The target is U-scoloptoxin(16)-Er1a from Ethmostigmus rubripes.

Target sequence: AEGVKKAGQHKDAELCLGSDGLGHRLDEFWYNDDMCQRFLCFKDDEGIMYEQIANCPIAIAEGDCTLKPGTKGHYPDCCPAVECPPEDQKKRKFKRKCFLVNILTTLLTKLVKNLKKNQQ

Starting antibody Fv, numbered sequentially along each chain: VH: QVQLQQSGPRLVRPSQTLSLTCAISGDSITTTRYYWSWIRQSPSRGLEWLGRTKYSSSWKNDYAVSVKSRITVNPDTSRNQFTLQLNSVTPEDTALYYCARGDIFNFGIEIWGQGTLVTVSS VL: QSALTQPASVSGSPGQSITISCTGTSSEMGRDAIVSWYQQHPDKAPKVLLYENMFRASGVSSRFSGSKSGNTASLTISGLQAEDQADYHCSSSPNTRTWVFGGGTKLTVL

The two are predicted to dock like this:
Amino acid sequence: AEGVKKAGQHKDAELCLGSDGLGHRLDEFWYNDDMCQRFLCFKDDEGIMYEQIANCPIAIAEGDCTLKPGTKGHYPDCCPAVECPPEDQKKRKFKRKCFLVNILTTLLTKLVKNLKKNQQ
Amino acid sequence: QVQLQQSGPRLVRPSQTLSLTCAISGDSITTTRYYWSWIRQSPSRGLEWLGRTKYSSSWKNDYAVSVKSRITVNPDTSRNQFTLQLNSVTPEDTALYYCARGDIFNFGIEIWGQGTLVTVSS
Amino acid sequence: QSALTQPASVSGSPGQSITISCTGTSSEMGRDAIVSWYQQHPDKAPKVLLYENMFRASGVSSRFSGSKSGNTASLTISGLQAEDQADYHCSSSPNTRTWVFGGGTKLTVL
Repeated sequence: AEGVKKAGQHKDAELCLGSDGLGHRLDEFWYNDDMCQRFLCFKDDEGIMYEQIANCPIAIAEGDCTLKPGTKGHYPDCCPAVECPPEDQKKRKFKRKCFLVNILTTLLTKLVKNLKKNQQ
Repeated sequence: QVQLQQSGPRLVRPSQTLSLTCAISGDSITTTRYYWSWIRQSPSRGLEWLGRTKYSSSWKNDYAVSVKSRITVNPDTSRNQFTLQLNSVTPEDTALYYCARGDIFNFGIEIWGQGTLVTVSS
Repeated sequence: QSALTQPASVSGSPGQSITISCTGTSSEMGRDAIVSWYQQHPDKAPKVLLYENMFRASGVSSRFSGSKSGNTASLTISGLQAEDQADYHCSSSPNTRTWVFGGGTKLTVL
């Protein structure tokens, strides 16, 4: 499933074969700075090795909010960000739009968590 | 609902061993996604991470350098709990002790026990 | 044991924005370090606000945001509210195995 998949088999039984074709220690991160991604190999209860891929959340700017686009770089600092004007205490004109971006991000995060949970 | 319930003595004499237990409900200690940690808090030192255990083929422990010579974190799968043992305590070990569950994917410490204030005094 | 450096206190009025810094050495806060932020009200356990430098935990208001540049992480609270009055702690995991916390910051809402 998206974000977590079985790792390839490495000739050294103590290592996980990553999707980059290299052996990695369990429970240690590695990075693809060209794609702003972080990786982790872990084992489940049955000893099966998996690769978890951390990708930037989808970011959508609406209303007065602006999108700082994602870049190449070291996850997660390279991820896109949504910047919104400070909330006006007397006006709630575009609170809804920042809320919607937050809802979409939350829903995507929950979906990824559910997919990871179903694989485990 | 995952919960961490702490127990153990609240007064320990200098030179003795501080021993605390954290019981886990709603989750299994062998879940490979999580770290099971001990953290303490004092007015002079703030929050201080002490150590953690994690299951990954076998139990893996890591400890803060400041306590590494005195600390043991022990998982107990049959009781679904983990313990802190801190040897040779001094009054500087007086603190509010927390057990906590951390996540290997995002490194957030999302679930905390209720805290146990332990006083080290004669 | 070393702690990450945070200001001891900050204050702000309702509606203002404030920023709390968290600075460490390169070995504590370098490129691979993963920073989390925690809010703690009196007599309560800490509650995670942000993880992975910038991502909000479930249920955390979008008024909380974070960033990391060099060896310094920042927590920004916009639209300050009375319930934001609390202690704030940063933590760093410079590797996948250990953690170090900051000294904590008391936020007062005037």

All structures and effects on binding described here are computed predictions, not measurements.

Trial 1. VH K54, in CDR-H2, lies against target D27 and forms a salt bridge with it. What does VH K54->R do?

Prediction: The change is helpful, and this design becomes the parent. Arginine keeps the salt bridge, while VH S56 loses its hydrogen bond to target D27 and VL R97 gains a salt bridge with target E28. The broad guanidinium group may pair with the aspartate more comfortably than lysine's amine does.

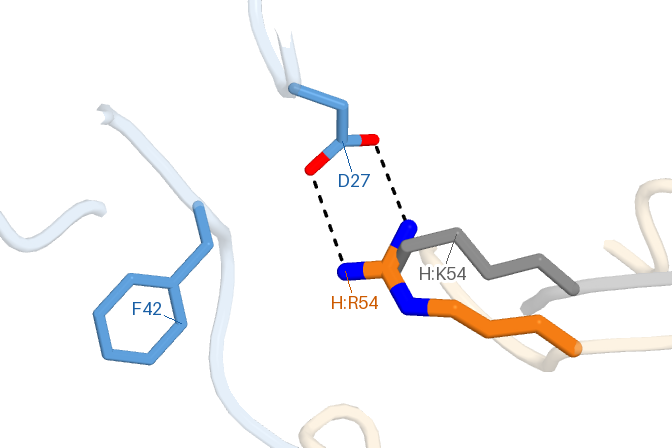
VH K54->R near target D27 and F42, with the old side chain in gray, the new one in orange and target residues in blue. Each close-up shows one of several predicted models, with close polar atoms joined by dashes; only those that persist from model to model count as bonds in the text.

Trial 2. VL D32, in CDR-L1, touches target Y31 and hydrogen-bonds to target H74. How does VL D32->I fare?

Prediction: It is expected to be very harmful. Isoleucine still meets target Y31, but its side chain cannot hydrogen-bond to the histidine, which probably accounts for part of the cost. The salt bridge from VL R97 to target E28 also disappears.

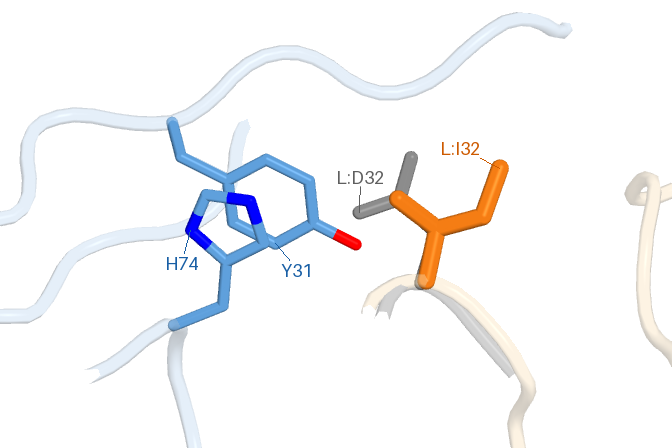
VL D32->I with target Y31 and H74.

Trial 3. What if the same aspartate, with its contacts to target Y31 and H74, undergoes VL D32->Y?

Prediction: This is harmful too, though less so, and the parent stays. Tyrosine rests against target Y31, but neither it nor VL R31 hydrogen-bonds to target H74. Both replacements suggest that touching the target's tyrosine cannot make up for losing a small acceptor beside its histidine.

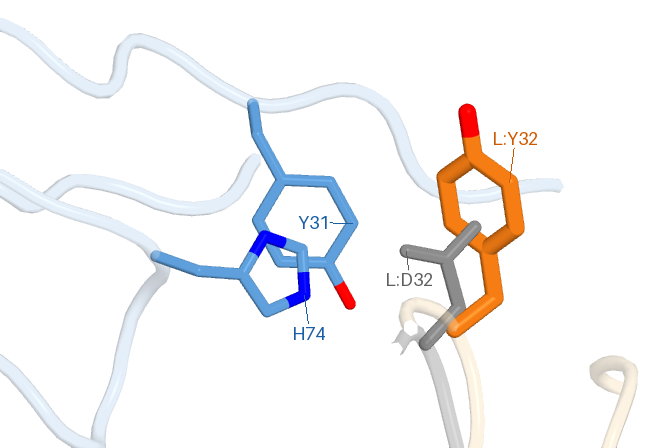
VL D32->Y with target Y31 and H74.

Trial 4. VL R31, also in CDR-L1, forms a salt bridge with target D33 and both touches and hydrogen-bonds to target H74. What follows from VL R31->P?

Prediction: The change is harmful. Proline only grazes target Y31 and H74, and neighbouring VL D32 trades its hydrogen bond to target H74 for one to target Y31. In this parent, the loop seems to suffer from losing several polar links together.

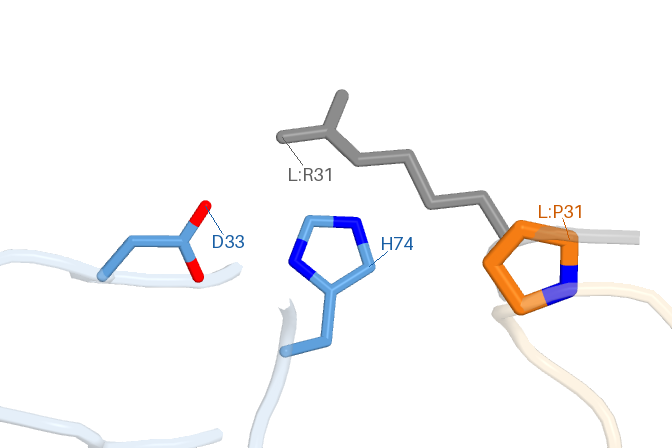
VL R31->P beside target D33 and H74.

Trial 5. In CDR-L2, VL N53 sits against target P76 and hydrogen-bonds to target D77. What is the effect of VL N53->W?

Prediction: The effect is strongly harmful. Tryptophan retains both contacts, but hydrogen bonds from VL E52 to target Y75 and from VL R31 to target H74 are lost. The bulky ring may fit only by displacing its neighbours.

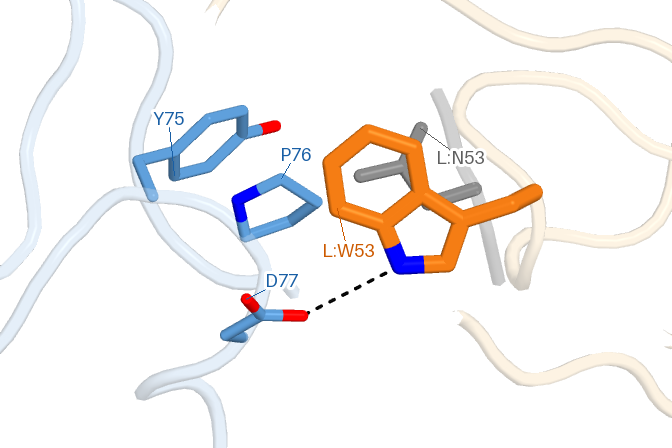
VL N53->W with target Y75, P76 and D77.

Trial 6. VL W99, in CDR-L3, has no lasting contact with the target. Does VL W99->V matter?

Prediction: It is helpful and is carried forward alongside VH R54. Valine makes no consistent contact either, and the salt bridge between VL R97 and target E28 is lost, so the contacts do not explain the gain.

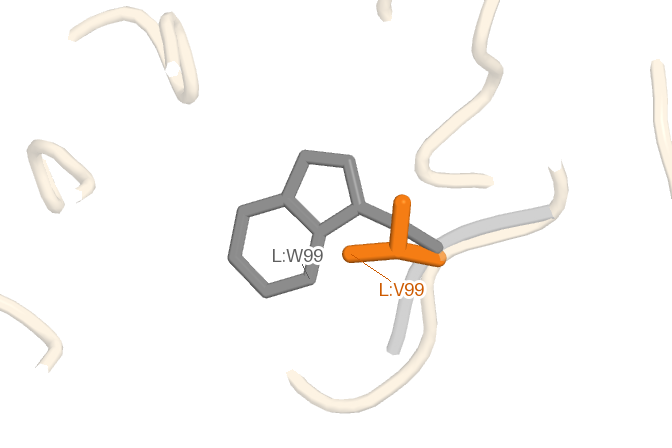
VL W99->V, with no target residue near enough to draw.

Trial 7. VL E52, in CDR-L2, forms a salt bridge with target R38 and lies against target Y75, to which it also hydrogen-bonds. What happens with VL E52->Y?

Prediction: The change is very harmful. The modelled complex has no reliable arrangement, so its new contacts cannot be trusted. A plausible cause is the loss of the negative charge that pairs with target R38.

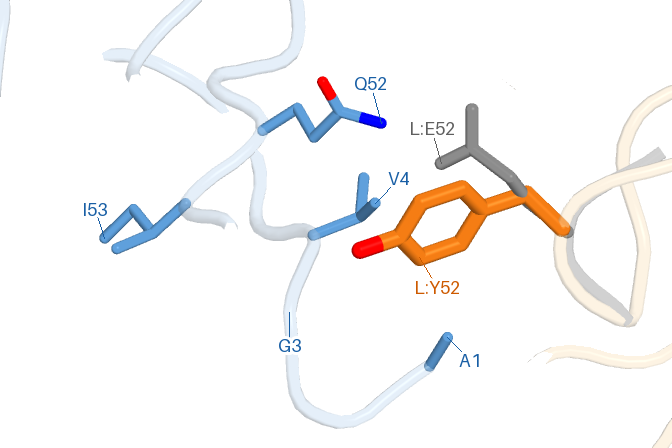
VL E52->Y, with the old binder overlaid on the new pose and target A1, G3, V4, Q52 and I53 drawn.

Trial 8. The parent's VL N53 still touches target P76 and hydrogen-bonds to target D77. How does VL N53->R compare?

Prediction: It comes out as very harmful. Arginine stays against target P76 and even forms a salt bridge with target D77, but contacts shift across VH, where F105 leaves target V4. As with tryptophan, a large side chain here may disturb how the whole Fv sits, outweighing the matched charges.

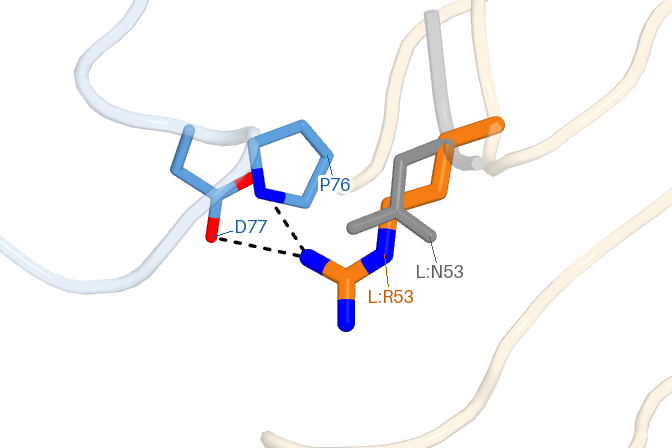
VL N53->R with target P76 and D77.

Trial 9. VH G108, in CDR-H3, makes no regular contact with the target. What does adding a methyl group through VH G108->A do?

Prediction: It is harmless but brings no clear gain, so the parent keeps glycine. Alanine likewise stays off the target, and one hydrogen bond appears elsewhere as another goes. The loop apparently has room for the methyl.

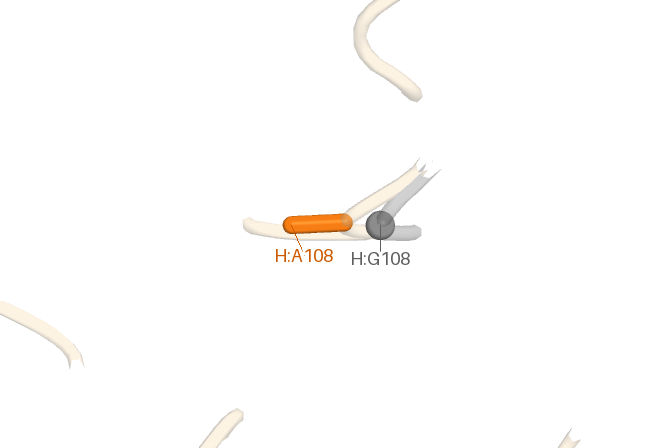
VH G108->A, with no target residue close enough to show.

Trial 10. In the parent that now carries VL V99, VL R31 still pairs with target D33 and hydrogen-bonds to target H74. What does VL R31->P do here?

Prediction: Here it is very harmful. Proline touches target H74 but makes neither polar link. VL D32 also slips off target Y31 and VL F55 off target C79, suggesting a disturbance that reaches beyond the changed residue.

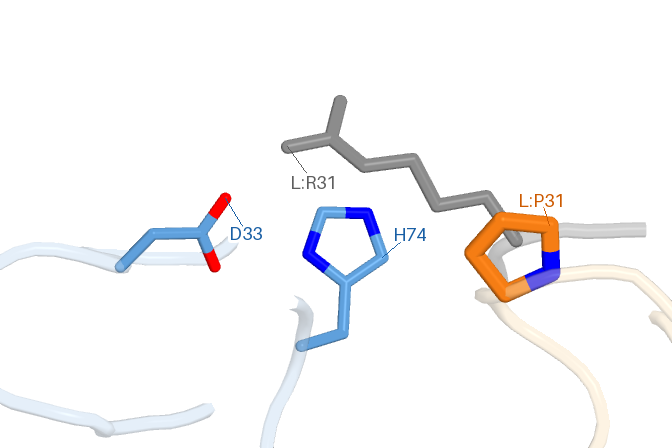
VL R31->P with target D33 and H74.

Trial 11. VH F107, in CDR-H3, rests against target F29. What comes of VH F107->M?

Prediction: The change is helpful and joins the parent. Methionine keeps the contact with target F29. VH T32 now touches target K43 and hydrogen-bonds to its backbone in place of VH S56, while VH I104 shifts from target F42 to D27. A flexible hydrophobic side chain may let the surrounding loops settle better than a rigid ring does.

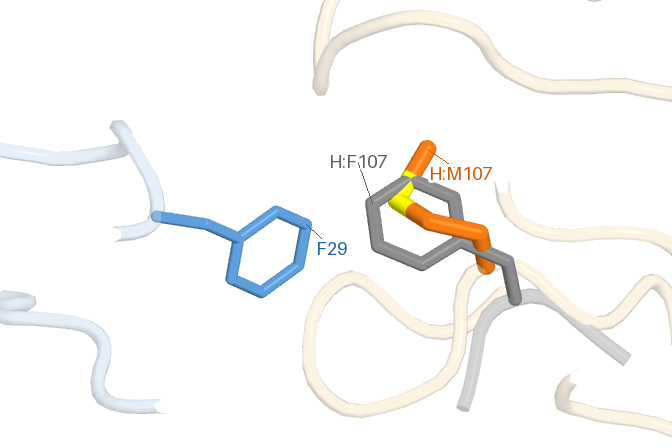
VH F107->M beside target F29.

Trial 12. VH F105, in the same loop, nestles among target V4, L40, F42 and Q52, and its backbone hydrogen-bonds to target R38. How does VH F105->L fare?

Prediction: Leucine is harmful. It keeps the backbone bond and the contact with target Q52, and reaches target A1, but loses target V4, L40 and F42. It is probably too small to cover the hydrophobic patch that the ring spans.

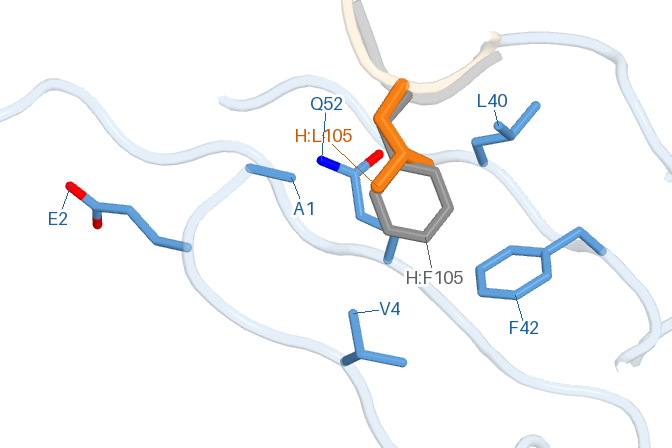
VH F105->L among target A1, E2, V4, L40, F42 and Q52.

Trial 13. VL E52 retains its salt bridge with target R38 and hydrogen bond to target Y75, and also lies near the like charge of target E2. What is the result of VL E52->F?

Prediction: The result is very harmful. Phenylalanine lies against target R38, Y75 and P76 without either polar link, and VL N53 loses its hydrogen bond to target D77. The carboxylate's partnerships appear to be worth much more than added packing or relief from repulsion.

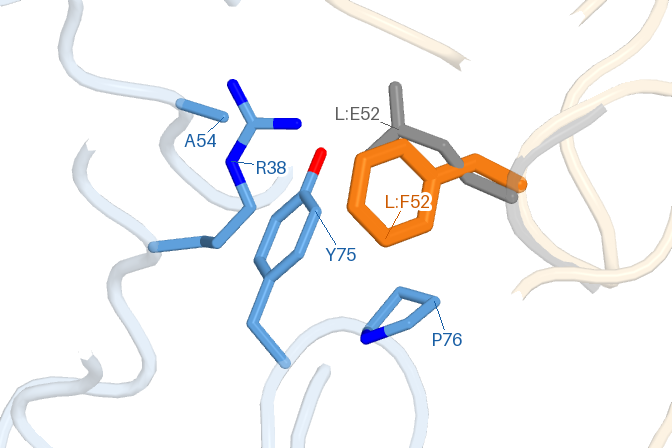
VL E52->F with target R38, A54, Y75 and P76.

Trial 14. With VH M107 in the parent, VL R31 has the same links to target D33 and H74. What does VL R31->P do in this setting?

Prediction: This time it is harmless, though it is not adopted. Proline merely brushes target H74, and the arginine's links are gone, yet no other contact changes. The earlier penalties may therefore owe more to disturbed neighbours than to the lost salt bridge itself.

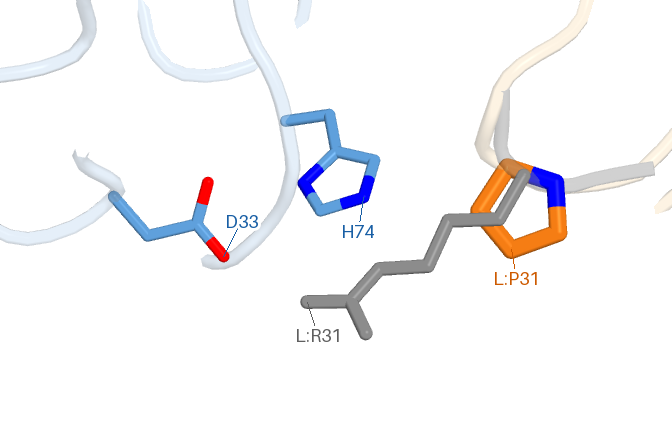
VL R31->P near target D33 and H74.

The best design carries VH K54->R/VH F107->M/VL W99->V. It is predicted to bind far better than the starting Fv, and its interface is modelled with confidence.

Its sequence: VH: QVQLQQSGPRLVRPSQTLSLTCAISGDSITTTRYYWSWIRQSPSRGLEWLGRTRYSSSWKNDYAVSVKSRITVNPDTSRNQFTLQLNSVTPEDTALYYCARGDIFNMGIEIWGQGTLVTVSS VL: QSALTQPASVSGSPGQSITISCTGTSSEMGRDAIVSWYQQHPDKAPKVLLYENMFRASGVSSRFSGSKSGNTASLTISGLQAEDQADYHCSSSPNTRTVVFGGGTKLTVL

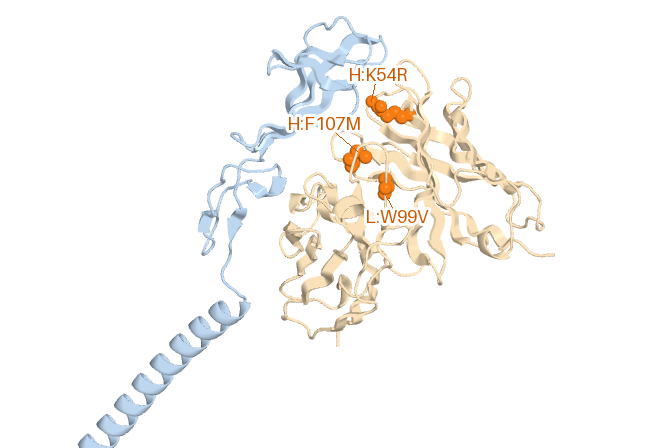
The whole final complex, with the target in pale blue, the binder in pale orange and the side chains that differ from the start as orange spheres.

Against this target, the predictions favor a hydrophobic CDR-H3 supported by well-placed polar contacts. They prefer phenylalanine to leucine at VH 105, over target V4, L40 and F42, and flexible methionine at VH 107, against target F29. Among the polar positions, they favor arginine at VH 54 for target D27, glutamate at VL 52 for target R38 and Y75, aspartate at VL 32 for target H74, and compact asparagine at VL 53 for target P76 and D77. Valine does better than tryptophan at VL 99, although neither holds a contact with the target.

The predictions argue against aromatic rings at VL 52, large side chains at VL 53 even when the charge matches, and hydrophobic or aromatic replacements at VL 32. Arginine is the safer choice at VL 31, where proline ranges from harmless to very harmful depending on the parent.